Mutating a nanobody against a VRR-NUC domain-containing protein

The target is a VRR-NUC domain-containing protein from Pseudomonadota: MENIVKLIEQTAVPGTVIPKPKARGDFIVKGWGRRRGERALVYKIPNHNDERKPYEKGITESEWVAAHNRLNEAGDVTREWFRCALTQCNAEGSCNFTTIGGVFELLGAARYAERGTYVKV

The starting nanobody, numbered sequentially rather than by an antibody scheme: QVQLQESGGGLVQPGGSLRLSCSASGSIYRIFLMGWYRQALGKQRELVANILSNGNTSYIDSVKGRFTISRDNAKNMVYLQMNSLKPEDTAVYFCNAFVDINPDRFDLEEYWGQGTQVTVSS

Predicted starting complex, target first:
């Protein structure tokens, strides 16, 4: 298991509030589940139509590794990169981009710099 | 090269207290996560507590209210204050850290200390 996945698993525990730049309501880690044939970090999204039935999205281990590699190699993660590099993740939900950025902010590895961009700290 | 060094273990009576310390030294740019794990004889190593650089903490249920993790980012130190100790807390306690050793690259590495024995017995 890659070190970035171990770090995320130990820090983004169930109940963790994920930082979001413009969220209404809390995006909250549910735990580890499965998406796209892999283990994935699953989180809950506010459902304004029924608060008892939050939406759920997930980011896979390989998607976390790719985002870590992007941050390491380029110094940022951008929405343009996310749409092109993590197409299945984006297809599940475009909010997965800001979840990646928000978890990296939780870790202290990145910060929200501007719309569509998190930069390495 | 990063080294983690624990201290503060020992023998204590039930209900007593101990404070564990861990220092991280070497080529360190920053530390993302520091934590304490423990391994009792014949059991698997288990998480006790973690602390992020921003001070956010997490604990396993069996130690909540009795143990407090803290860190000093300037000194690269993590501490575990253990109060109301029980025989069930007897274990080797290991310091763990996820470290960025390179300001030019995001090189994430995991390190472990050698452990310090905590024994709680009458």
């Amino acid at each position: 298991m890659e070190n970035i996945v171990k770090l995320i698993e130990q820090t983004a525990v169930p109940g963790t509030v994920i930082p979001k730049p413009k969220a209404r309501g809390d995006f909250i880690v549910k735990g580890w589940g499965r998406r796209r044939g892999e283990r994935a970090l699953v989180y809950k999204i506010p459902n304004h139509n029924d608060e008892r039935k939050p939406y759920e999205k997930g980011i896979t281990e390989s998607e976390w590794v790719a985002a870590h590699n992007r941050l390491n190699e380029a110094g940022d993660v951008t929405r343009e990169w996310f749409r092109c590099a993590l197409t299945q993740c984006n297809a599940e939900g475009s909010c997965n981009f800001t979840t990646i950025g928000g978890v990296f902010e939780l870790l202290g590895a990145a910060r929200y710099a501007e719309r569509g961009t998190y930069v390495k700290v | 090269q990063v080294q983690l060094q624990e201290s503060g273990g020992g023998l204590v009576q039930p209900g007593g207290s101990l404070r564990l310390s861990c220092s991280a030294s070497g080529s360190i740019y920053r530390i993302f996560l520091m934590g304490w794990y423990r391994q009792a004889l014949g059991k698997q190593r288990e998480l006790v507590a973690n602390i992020l650089s921003n001070g956010n903490t997490s604990y396993i249920d069996s130690v909540k209210g009795r143990f407090t993790i803290s860190r000093d980012n300037a000194k690269n130190m993590v501490y575990l204050q253990m109060n109301s100790l029980k025989p069930e807390d007897t274990a080797v306690y290991f310091c763990n850290a996820f470290v960025d050793i390179n300001p030019d690259r995001f090189d994430l590495e995991e390190y472990w200390g050698q452990g310090t024995q905590v024994t709680v017995s009458s």

All structures and binding outcomes here are computed predictions, with no experiment behind them.

1. Consider F32W with F98Y. Relative to the starting design, predicted affinity is greatly lowered. Originally, binder F32 in CDR1 lies against target L7, G108 and A109, and F98 in CDR3 covers target K6, L7 and Q10. Both replacements add bulk and a polar group, but the mutant has no reliable bound model to show which is responsible. The start remains the running best.

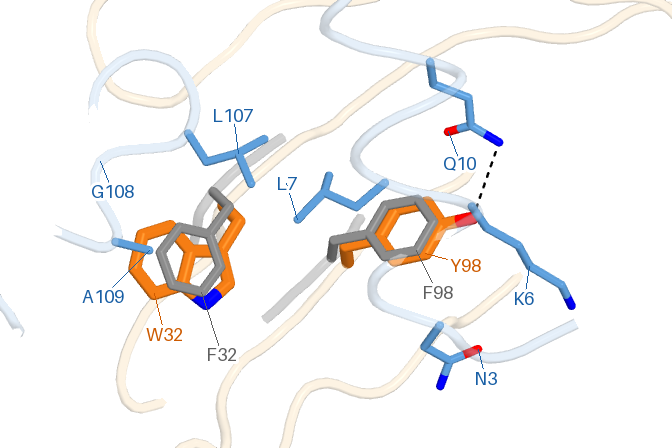
F32W and F98Y near target K6, L7, Q10, G108 and A109, with old side chains gray, new ones orange and target residues blue. Each close-up shows one of several predicted models, with close polar atoms joined by dashes; the text counts only contacts that most of the models share.

2. Predicted affinity after L52Y and F106Y: sharply reduced. In the running best, binder L52 in CDR2 rests on target T11. Binder F106 in CDR3 nestles among target H68, L71, N72 and A109, its backbone hydrogen-bonding to H68 and N72. A hydroxyl could be costly to bury there, but the mutant cannot be placed confidently and L52Y may equally be responsible. Both are dropped.

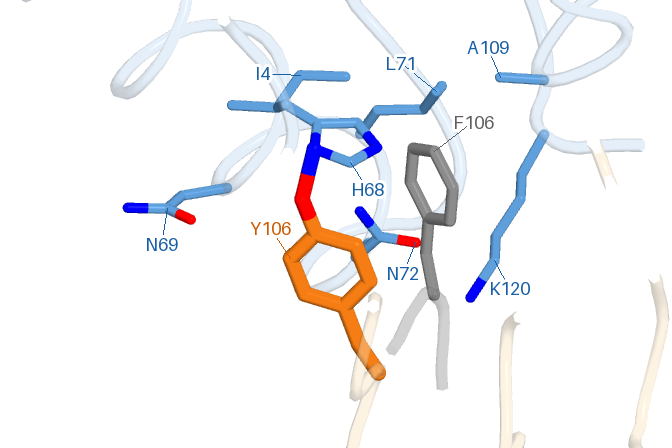
F106Y with target H68, L71, N72 and A109.

3. Judged against the running best, the F32V variant's predicted hold is about the same. Valine keeps the contact with target L7 but gives up G108 and A109. Binder R30 and P103 lose hydrogen bonds to target V121 and K120, respectively, and binder F106 stops packing against target N72. These contacts seem dispensable, but with no gain, F32 stays.

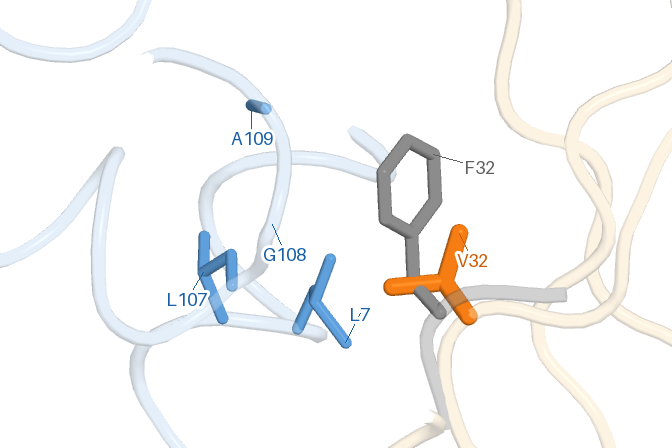
F32V with target L7, L107, G108 and A109.

4. F98L with F106I appears to impair modelled binding severely. Both mutations replace a flat CDR3 ring with a smaller, branched side chain, one facing target K6, L7 and Q10, the other the patch around target H68. Hydrophobicity alone may not suffice, though no dependable complex emerges to test that idea. Neither is kept.

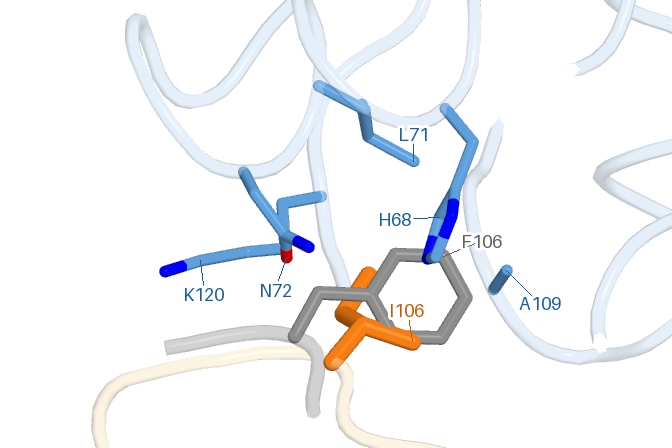
F106I beside target H68, L71, N72 and A109.

5. Consider F98L with P103V. Predicted affinity falls far below that of the running best. Binder L98 touches target N3 and L7 but no longer covers K6 and Q10, while binder V103 preserves the backbone hydrogen bond to target K120. Nearby, binder L33 trades target T11 for Q10. Losing either the ring's breadth or proline's rigidity could explain the drop, and the pair is discarded.

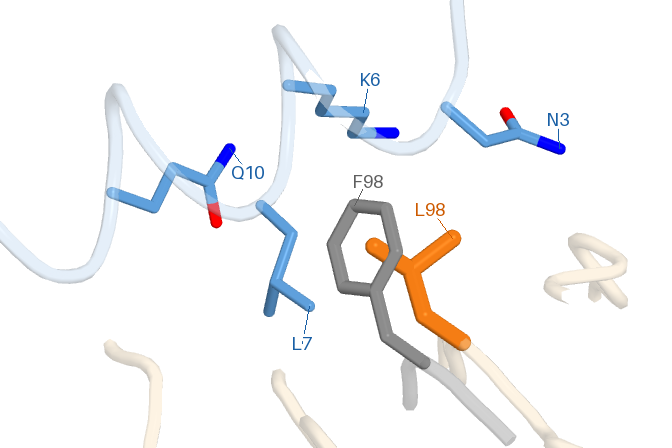
F98L with target N3, K6, L7 and Q10.

6. Expected affinity after D100N and L108I: greatly improved. In CDR3, I108 keeps leucine's backbone hydrogen bond to target N3 and its packing on N3, I4 and L7, and also reaches H68. Binder F106 picks up target F104. Isoleucine may fit better between the target helices. Binder position 100 has no lasting contact either way, but removing its charge could matter indirectly. This design becomes the running best.

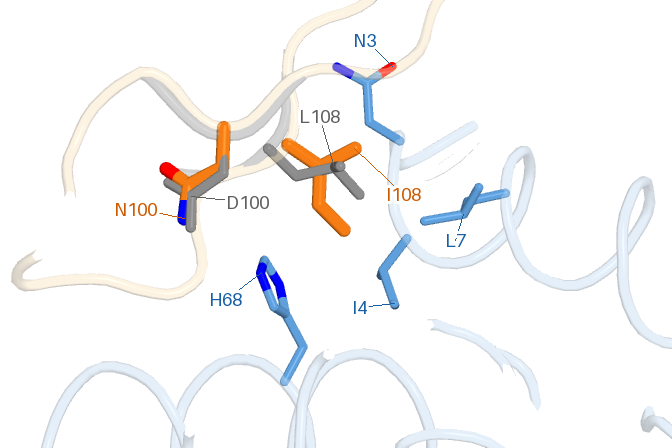
L108I and D100N with target N3, I4, L7 and H68.

7. Against the new running best, the F32V variant's predicted hold is firmer. Here binder F32 contacts only target L7, whereas valine touches L7 and L107. Binder F106 shifts its packing from target H68 and L71 to the same leucines, although binder R30 loses its bond to target V121. The smaller residue may let this hydrophobic cluster close up. V32 is carried forward, and the contrast with design 3 shows that a mutation's effect depends on its background.

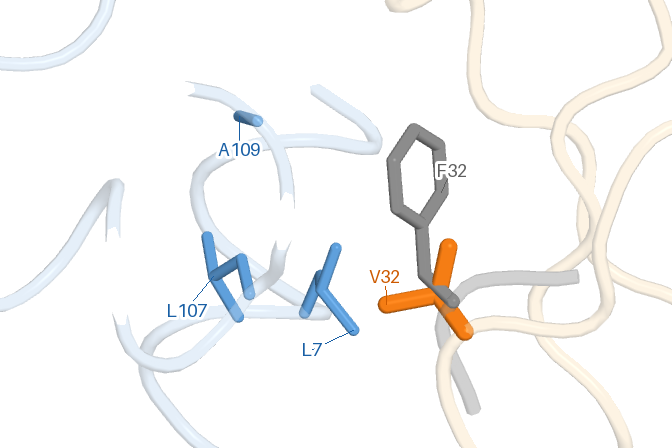
F32V with target L7, L107 and A109.

8. F98L with E109F is predicted to impair binding. Binder L98 retains target L7 but loses K6 and Q10, and binder V32 comes off target L107. Binder position 109 only grazes target N3 as either residue, so the added ring finds little to cover. Reduced coverage of the helix is a plausible cause, as in design 5, though F98L is not tested alone. Neither is retained.

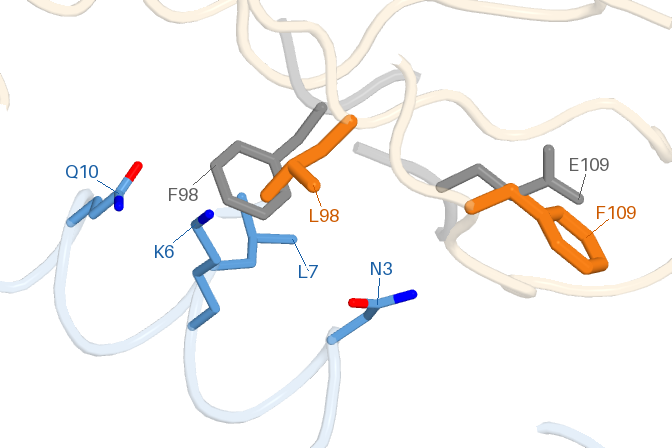
F98L and E109F with target N3, K6, L7 and Q10.

9. Consider S58D with R105E. Relative to the running best, computed affinity is lowered. Binder position 58 in CDR2 still just brushes target V13, and binder E105 leans on target N72 as arginine does. The nanobody shifts, however, and its N50 loses a hydrogen bond to the backbone of target Q10. Added negative charge may be involved, but the mutated residues' contacts do not explain the result. Both are set aside.

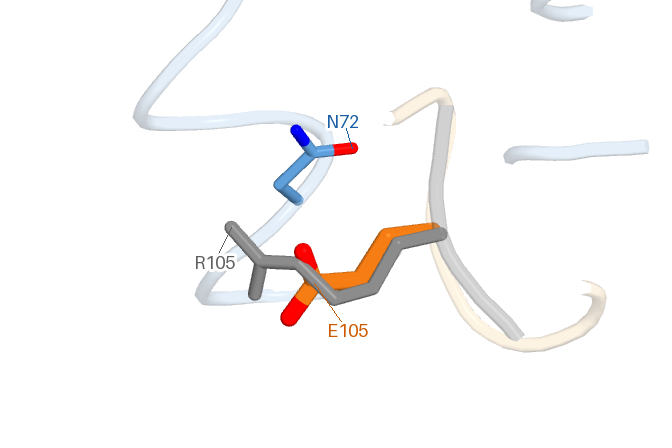
R105E next to target N72.

10. Predicted affinity after S58N and F98W: improved. Binder W98 spreads over target N3, K6 and L7 and hydrogen-bonds to Q10, while binder N58 makes real contact with target V13. Tryptophan's broad ring and NH donor seem suited to this partly polar helix face, though either mutation could supply the gain. Despite binder R30 losing its bond to the backbone of target G108, this is the new running best.

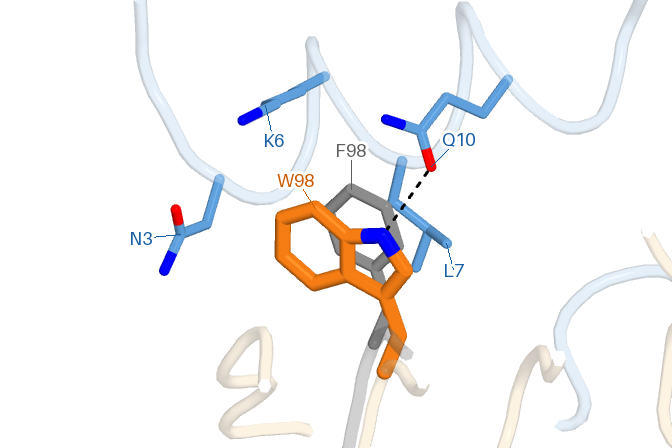
F98W with target N3, K6, L7 and Q10.

11. Judged against the running best, the N50T and W98K variant's modelled hold is looser. Binder T50 loses the hydrogen bond to target Q10's backbone. Binder K98 still bonds to Q10 and forms a salt bridge with target E2, but it gives up the ring's packing and sits near the like charge of target K6. The salt bridge apparently cannot repay those costs, so N50 and W98 stay.

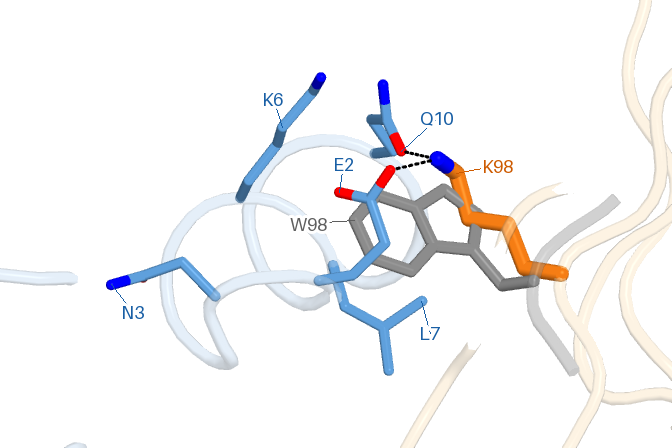
W98K with target E2, N3, K6, L7 and Q10.

12. D107T with I108L appears to weaken predicted binding. Binder D107 in CDR3 hydrogen-bonds to target N72, whereas threonine finds no stable partner. Binder L108 keeps isoleucine's contacts and adds target I4, but binder F106 loses target I4, L7 and L107. The missing bond, the disturbed hydrophobic cluster or both may be responsible. The running best is unchanged.

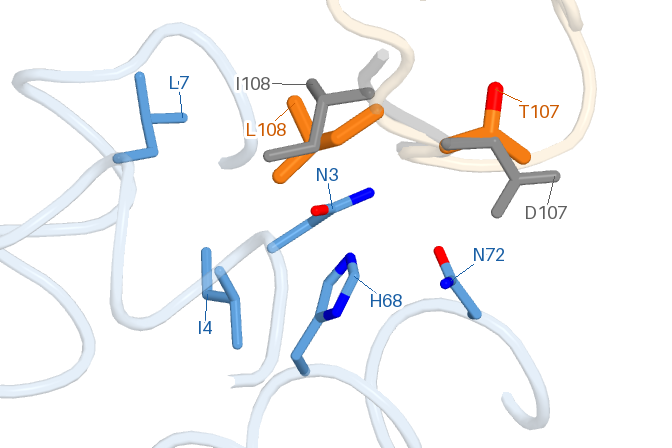
I108L and D107T with target N3, I4, L7, H68 and N72.

13. Consider L33W with L52W. Expected affinity is much lower than for the running best. Binder W52 keeps target T11 and adds L106 and L107, but W33 in CDR1 loses target L7, as does binder V32. Hydrogen bonds from binder N50 to target Q10 and binder D107 to target N72 also disappear. The larger rings may prevent the rest of the interface from seating, and neither is kept.

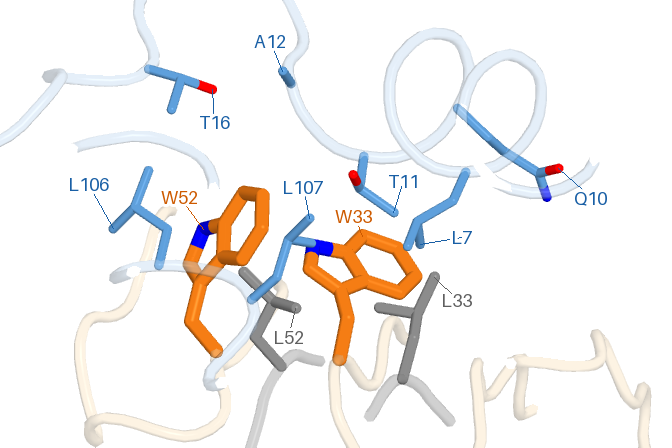
L52W and L33W with target L7, Q10, T11, L106 and L107.

14. Computed affinity after F106R and D107N: greatly reduced. Binder R106 contacts the polar target residues N69 and N72, giving up phenylalanine's packing on I4, L7, L107 and A109 and its backbone bonds to H68 and N72. Binder N107 also loses the bond to target N72. A charged side chain probably suits that hydrophobic patch poorly, although D107N may share the blame. Both are discarded.

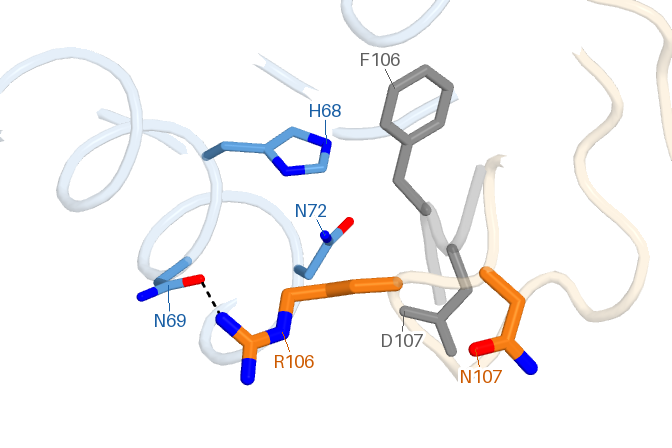
F106R and D107N with target H68, N69 and N72, the old binder laid onto the new pose.

15. Compared with the running best, the Y29M and L33I variant has a looser predicted hold. In CDR1, Y29 only skims target V121, and methionine makes no persistent contact. Binder L33 sits against target L7 and T11, which isoleucine merely brushes. Branching closer to the backbone may spoil that fit, though the mutations are not separated. Neither is carried forward.

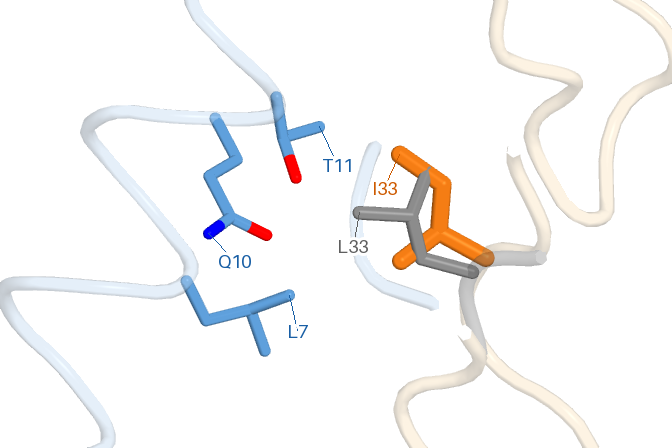
L33I with target L7, Q10 and T11.

The overall best is design 10, which carries F32V, S58N, F98W, D100N and L108I and is predicted to bind far better than the start, with a confidently modelled interface: QVQLQESGGGLVQPGGSLRLSCSASGSIYRIVLMGWYRQALGKQRELVANILSNGNTNYIDSVKGRFTISRDNAKNMVYLQMNSLKPEDTAVYFCNAWVNINPDRFDIEEYWGQGTQVTVSS

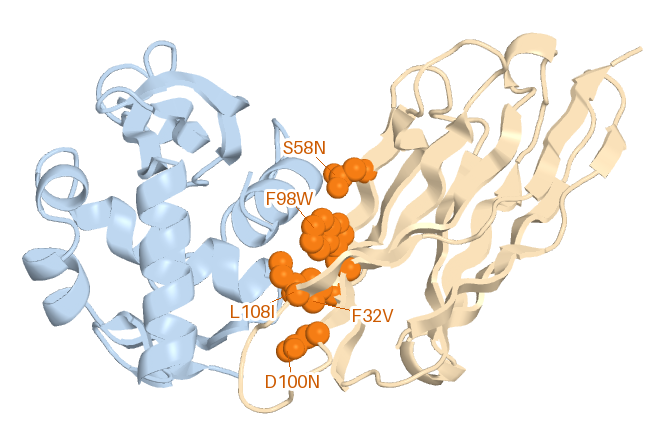
The whole final complex, with the target pale blue, the binder pale orange and side chains that differ from the start as orange spheres.

The predictions favor a binder that surrounds target L7 with closely fitting hydrophobic side chains. CDR3 carries most of the interface: phenylalanine at 106 against target I4, L7, L107 and A109, isoleucine at 108 against target N3 and L7, and tryptophan at 98 across the helix from target N3 to Q10. Modest aliphatic residues suit binder positions 32, 33 and 52, with V32 the only substitution shown to help by itself, and only in the later background.

Around that core, the favored design has polar partners: binder N50 for target Q10's backbone, binder D107 for target N72, and binder E110 for target K6. It also places binder N58 on target V13 and binder R105 on target N72, and leaves binder position 100 neutral.

The predictions disfavor leucine or lysine at binder position 98, replacing F106, bulky aromatics at 33 and 52 or tryptophan at 32, and added acids at 58 and 105. Each of these warnings comes from paired mutations, so it is firmer for the combination than for any one residue.